The target is a phosphoesterase from an Armatimonadota bacterium, possibly a single domain of it: MKIGIMADSHDNLPKIRAAMELFAREGVGLILHAGDFVAPFAVRAMHGAPCRVLAVFGNNDGERVGLAKAFEAIGEVHPRIATAEVDGKRIGMVHQDELVAPIAAGNAFDLLVYGHTHRLDIRREGQTLIINPGEVGGWLTAKCTLVTLDTEQMEPKVWEV

Our starting binder is a nanobody: QVQLQESGGGLVQAGGSLRLSCAASGTTLSINYSGWYRQAPGKEREFVATINRAGYTYYADSVKGRFTISRDNAKNTVYLQMNSLKPEDTAVYYCAVLTYGRRIRRYWGQGTQVTVSS

This is the structural model for those sequences.
Amino acid sequence: MKIGIMADSHDNLPKIRAAMELFAREGVGLILHAGDFVAPFAVRAMHGAPCRVLAVFGNNDGERVGLAKAFEAIGEVHPRIATAEVDGKRIGMVHQDELVAPIAAGNAFDLLVYGHTHRLDIRREGQTLIINPGEVGGWLTAKCTLVTLDTEQMEPKVWEV
Amino acid sequence: QVQLQESGGGLVQAGGSLRLSCAASGTTLSINYSGWYRQAPGKEREFVATINRAGYTYYADSVKGRFTISRDNAKNTVYLQMNSLKPEDTAVYYCAVLTYGRRIRRYWGQGTQVTVSS
Repeated sequence: MKIGIMADSHDNLPKIRAAMELFAREGVGLILHAGDFVAPFAVRAMHGAPCRVLAVFGNNDGERVGLAKAFEAIGEVHPRIATAEVDGKRIGMVHQDELVAPIAAGNAFDLLVYGHTHRLDIRREGQTLIINPGEVGGWLTAKCTLVTLDTEQMEPKVWEV
Repeated sequence: QVQLQESGGGLVQAGGSLRLSCAASGTTLSINYSGWYRQAPGKEREFVATINRAGYTYYADSVKGRFTISRDNAKNTVYLQMNSLKPEDTAVYYCAVLTYGRRIRRYWGQGTQVTVSS
């Protein structure tokens, strides 16, 4: 199954919609959002998602009650860590980059997703594939990126939108 | 065990209409994502439409305005109303269901052939 991975969309509604269109076209069955939406209206832009969205809050997500309510129609958002299992692969997701090393050392996940830095990062630490999809917002890097991952091959693909 | 049974395919002239049905057993469609995909000869399977548990719908650009997805919760059945059909809509149409329990899984129907003649 393909999964979609995005982060740090920071209210960029056109790029959020482009991400949803790309994920639909690629036939993804789960969307991971590593946080920093920021406003509830940015979550409503994801109501066109072709599948469930699993998310964590980022450091800029201040309207948490409004965000959680907006997520009820399309998935769920977690305060600090979200987990899932797809095709026997264990998935963990956090926002903060400083959590990545201690979690990866625990060897609890096949995939660990994070955000916050706005920088693409695709690497392995032991058995764990670590992915930061970059930013959908584009405000810091001028590049709007996201990742699709085929869970059978565990091979990521980077997309610019 | 999840089973998906498509029906309603066939041969139709361009500009015509068809309604596809997908009856599900072993899962409840009202709490999952269900949708339609299609595969033309020599092409990869492509997304057509989806409906979530809240009834929110999403469509591929190529079918937007012509196709309508809907769900009958009492019959545990998802539909695709296809209007203004074009020869490029010719494909095998597959029902799909995404379930989001402890394990996230996608289930496929067997497919139903839709052929649009010019």

The site combines helix residues (M20, E21, A24, R25, H47, E72 to I74), strand residues (L30, A84 to V86) and loops (M1, G27 to G29, G48 to R52, D87). Numbering is sequential along each chain, without an antibody scheme. All structures and binding effects here come from computation, not from experiment. Each step mutates the parent, our best design so far.

## Step 1: R106→F

We begin in the binder's CDR3, where R106 hydrogen-bonds to the backbone of target G27 and V28. R106→F is predicted to be strongly deleterious, and the model cannot place the nanobody reliably. Phenylalanine has no side-chain donor, which may explain the loss.

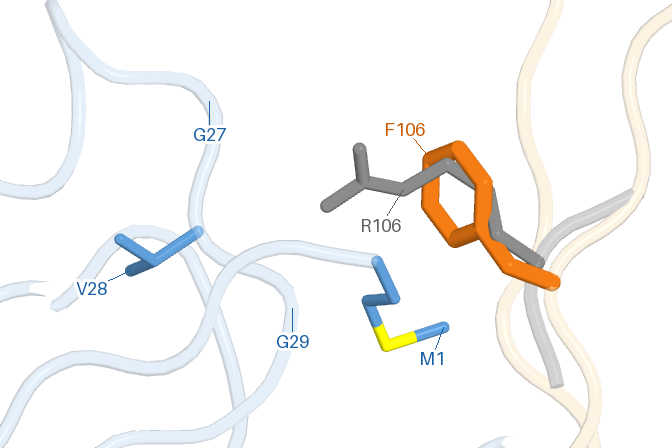
R106→F, laid onto the parent's pose near target G27 and V28, with the old side chain gray, the new one orange and the target blue. The close-ups each come from a single predicted structure, whose polar contacts are dashed; the description keeps to bonds found in a majority of the models.

## Step 2: Y33→I

In CDR1, Y33 rests against target P50, C51 and R52 and hydrogen-bonds to the backbone of C51 and I74. Y33→I is expected to reduce affinity sharply. No dependable binding orientation emerges, perhaps because isoleucine lacks both the ring's reach and its hydroxyl.

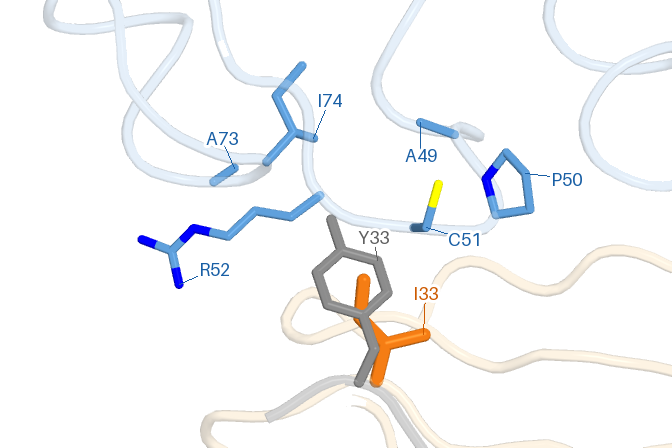
Y33→I beside target P50, C51, R52 and I74.

## Step 3: Y56→H, Y100→R, R103→N

Y56, in CDR2, lies against target H47 and G48. In CDR3, Y100 contacts target R52 and hydrogen-bonds to the G29 and R52 backbone, while R103 forms a salt bridge with target E85. Mutating all three is predicted to be highly damaging. The docking becomes uncertain, and we cannot single out a culprit.

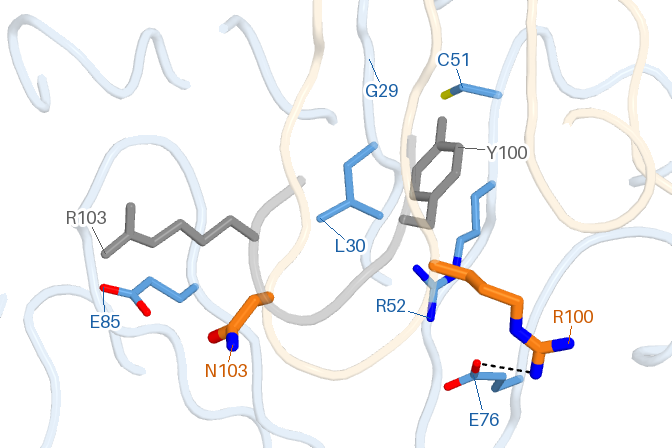
Y100→R and R103→N near target G29, R52 and E85.

## Step 4: R103→V

Now R103, the partner of target E85, changes alone. R103→V is predicted to boost binding, and this becomes the parent. Valine packs against E85, binder Y100 gains contact with target L30, and binder D61 no longer sits near the like-charged target E21. An exposed salt bridge often contributes little, and valine may favor the extended backbone that lets neighboring I104 pair with E85.

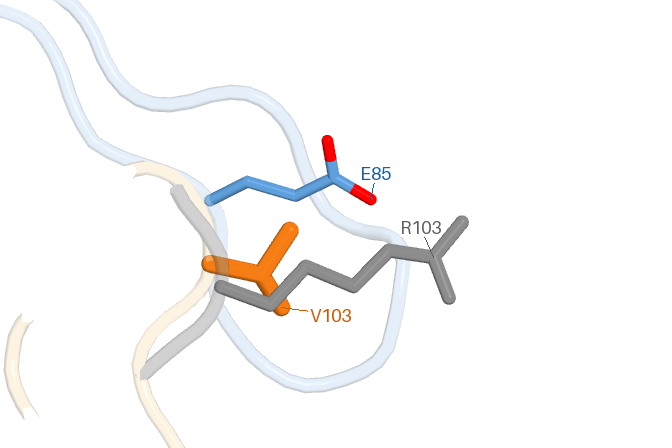
R103→V next to target E85.

## Step 5: Y33→T

We return to Y33 and its contacts around target P50 to R52. Y33→T is predicted to diminish binding greatly. Threonine only grazes P50 and C51, and CDR2 loses its contacts with target A73. A short side chain apparently cannot fill the ring's place, even with a hydroxyl.

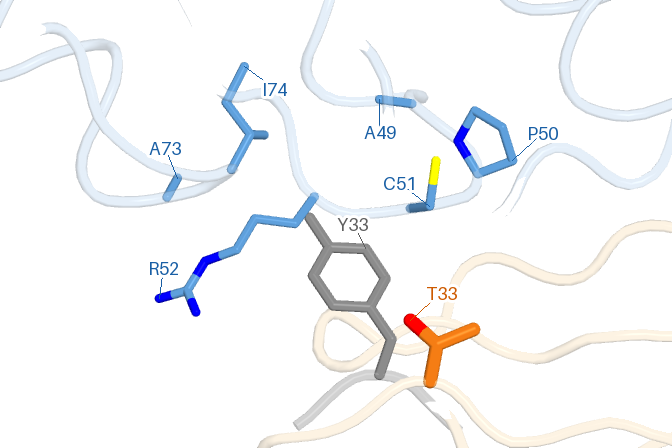
Y33→T near target P50, C51 and A73.

## Step 6: Y58→R

In CDR2, Y58 covers target E21, A24 and G48. Y58→R is expected to enhance affinity, so we carry it forward. Arginine lies along target M20 and E21 and hydrogen-bonds to the G48 backbone, while framework F47 gains contact with target R25. The new hydrogen bond may help, as may a positive charge near E21, although no salt bridge appears.

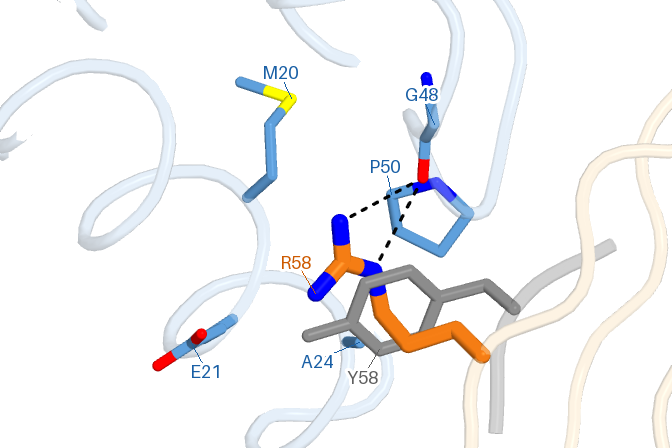
Y58→R among target M20, E21, A24 and G48.

## Step 7: N32→D, Y33→T, R58→Y

N32, in CDR1, has no steady partner. Y33 now touches target C51, R52 and I74, and R58 touches target M20, E21 and G48. This combination is predicted to be severely deleterious. D32 gains a salt bridge with target R52, but T33 holds only C51, and Y58 lacks the G48 hydrogen bond. Given step 5, Y33→T is a plausible cause, though it is not isolated here.

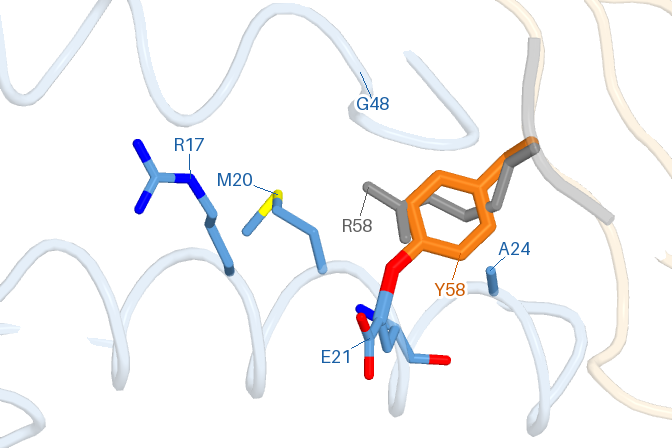
R58→Y near target M20, E21, A24 and G48.

## Step 8: T50→E, Y56→H, R106→T

On the binder, T50 meets target P50, Y56 meets target H47 and G48, and R106 binds the G27 and V28 backbone. Together, these mutations are expected to reduce affinity drastically. The model finds no trustworthy arrangement. A charge against proline, a smaller ring or the missing arginine could each contribute.

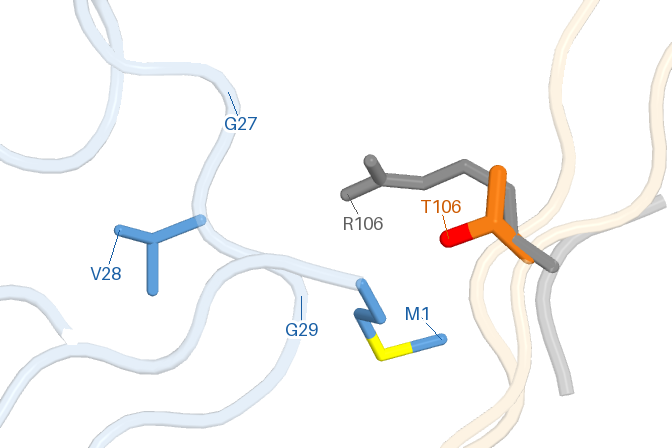
R106→T, laid onto the parent's pose near target G27 and V28.

## Step 9: Y56→N, R102→N, R106→H

Y56 and R106, with those same contacts, now change alongside CDR3's R102, which only brushes target E85. The set is predicted to be very damaging, and the complex is too uncertain to interpret. Histidine can donate hydrogen bonds but may be too short at 106; its effect cannot be separated from the others.

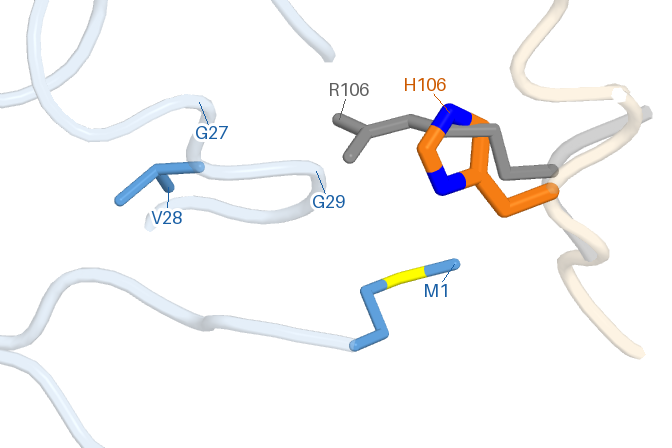
R106→H, laid onto the parent's pose near target G27 and V28.

## Step 10: R58→Y, L98→V, R105→K

R58 contacts target M20, E21 and G48. In CDR3, L98 packs against target M1 and G29, and R105 just reaches M1. The trio is predicted to be beneficial and gives us a new parent.

Y58 keeps the G48 hydrogen bond and spreads across target M20, E21, A24, G48 and P50. V98 retains M1, and K105 has no steady contact. Since arginine was preferred at 58 in step 6, the CDR3 changes may let tyrosine settle differently, but no single mutation can take the credit.

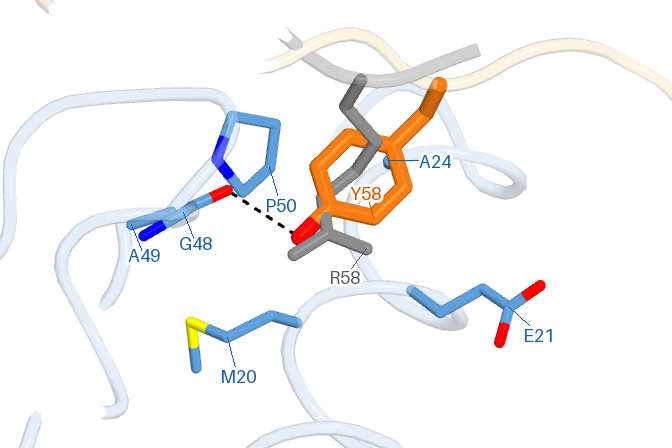
R58→Y among target M20, E21, A24, G48 and P50.

## Step 11: R53→K, V103→T, I104→E

CDR2's R53 sits near the like-charged target R52, and V103 touches target E85. I104 packs against target L30 and V86 and pairs backbone to backbone with E85. Changing all three is predicted to diminish binding substantially. K53 skims target E72 and A73, and T103 still touches E85. E104 keeps the backbone pairing but trades its hydrophobic contacts for a salt bridge with target R52, possibly a poor exchange.

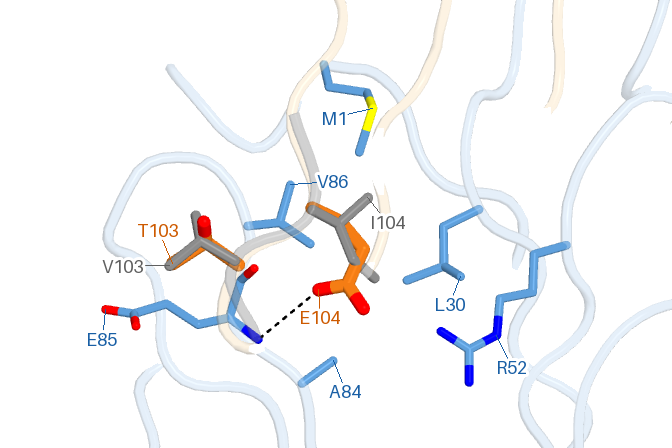
I104→E and V103→T near target L30, R52, E85 and V86.

## Step 12: Y100→I

Y100 leans on target R52 and hydrogen-bonds to the G29 and R52 backbone. For Y100→I, a large loss of affinity is expected. Isoleucine hardly reaches R52, both hydrogen bonds disappear, and binder N52 loses its bonds to target H47 and A49. Hydrophobicity alone seems insufficient here.

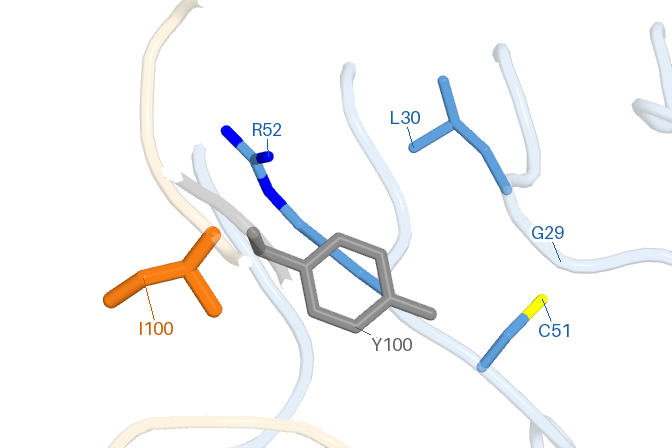
Y100→I near target G29, L30 and R52.

## Step 13: Y33→T, Y58→F, R102→H

Y33 packs against target P50 to R52, Y58 spans target M20 to P50 with its G48 hydrogen bond, and R102 grazes target E85. These mutations are predicted to be deleterious, though less so than the earlier Y33→T designs. T33 keeps only C51, F58 loses M20, E21 and the hydrogen bond, and H102 remains marginal. Either tyrosine replacement could contribute.

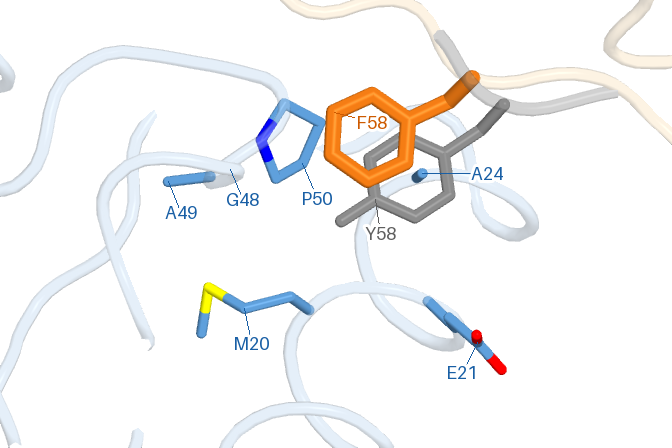
Y58→F near target M20, E21, A24, G48 and P50.

## Step 14: R106→Y

In this parent, R106 packs against target M1 and hydrogen-bonds to the G27 backbone. R106→Y is predicted to be strongly damaging, with no reliable placement of the binder. A hydroxyl on a rigid ring apparently cannot replace arginine's flexible, charged donor group.

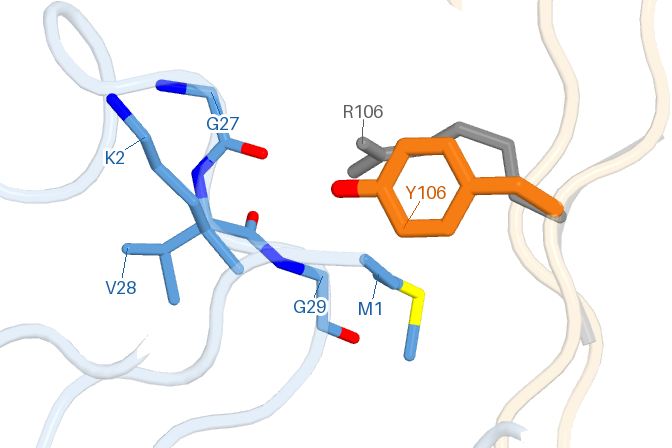
R106→Y, laid onto the parent's pose near target M1 and G27.

## Step 15: Y100→S

Here we revisit Y100, the partner of target G29 and R52. Y100→S is expected to reduce affinity, though less severely than isoleucine. Serine scarcely touches R52 and makes neither hydrogen bond, suggesting that tyrosine's length matters. The contacts do not explain why serine costs less.

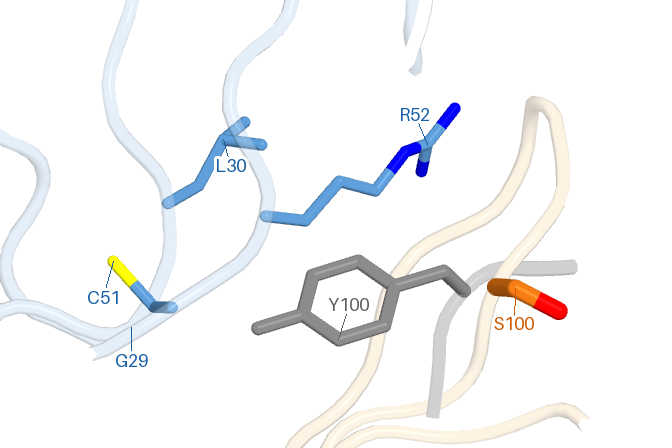
Y100→S near target G29, L30 and R52.

## The design and its target

The best design overall comes from step 10: QVQLQESGGGLVQAGGSLRLSCAASGTTLSINYSGWYRQAPGKEREFVATINRAGYTYYADSVKGRFTISRDNAKNTVYLQMNSLKPEDTAVYYCAVVTYGRVIKRYWGQGTQVTVSS

It carries L98→V, R103→V and R105→K, with tyrosine restored at 58. It is predicted to bind far better than the starting nanobody, with a confidently modelled interface.

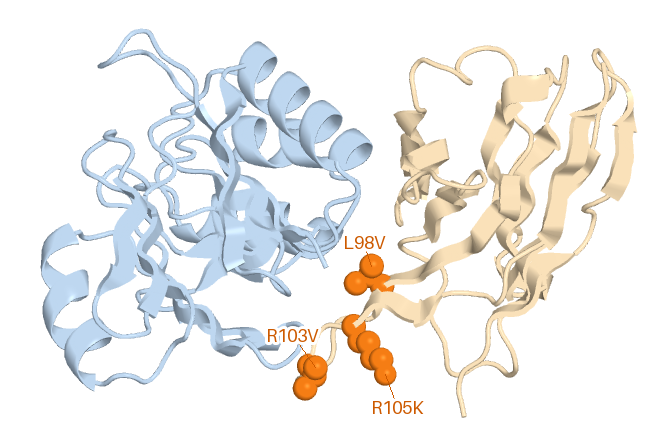
The whole final complex, with the target pale blue, the binder pale orange and side chains that differ from the start as orange spheres.

So what does this target want? The predictions favor long side chains that combine packing with hydrogen bonds to its exposed backbone. Single mutations make the clearest case for binder Y33 against target P50 to R52, Y100 at target G29 and R52, and R106 at target G27. They also favor valine over arginine at 103, beside target E85.

At binder position 58, tyrosine or arginine can serve, depending on context, and both improved designs involving that position hydrogen-bond to target G48. Hydrophobic I104 against target L30 and V86, and aromatic Y56 against target H47 and G48, look worth keeping, although they changed only in combinations.

The predictions argue against shortening Y33 or Y100, putting an aromatic ring at 106, or giving up packing in a design that gains a salt bridge to target R52.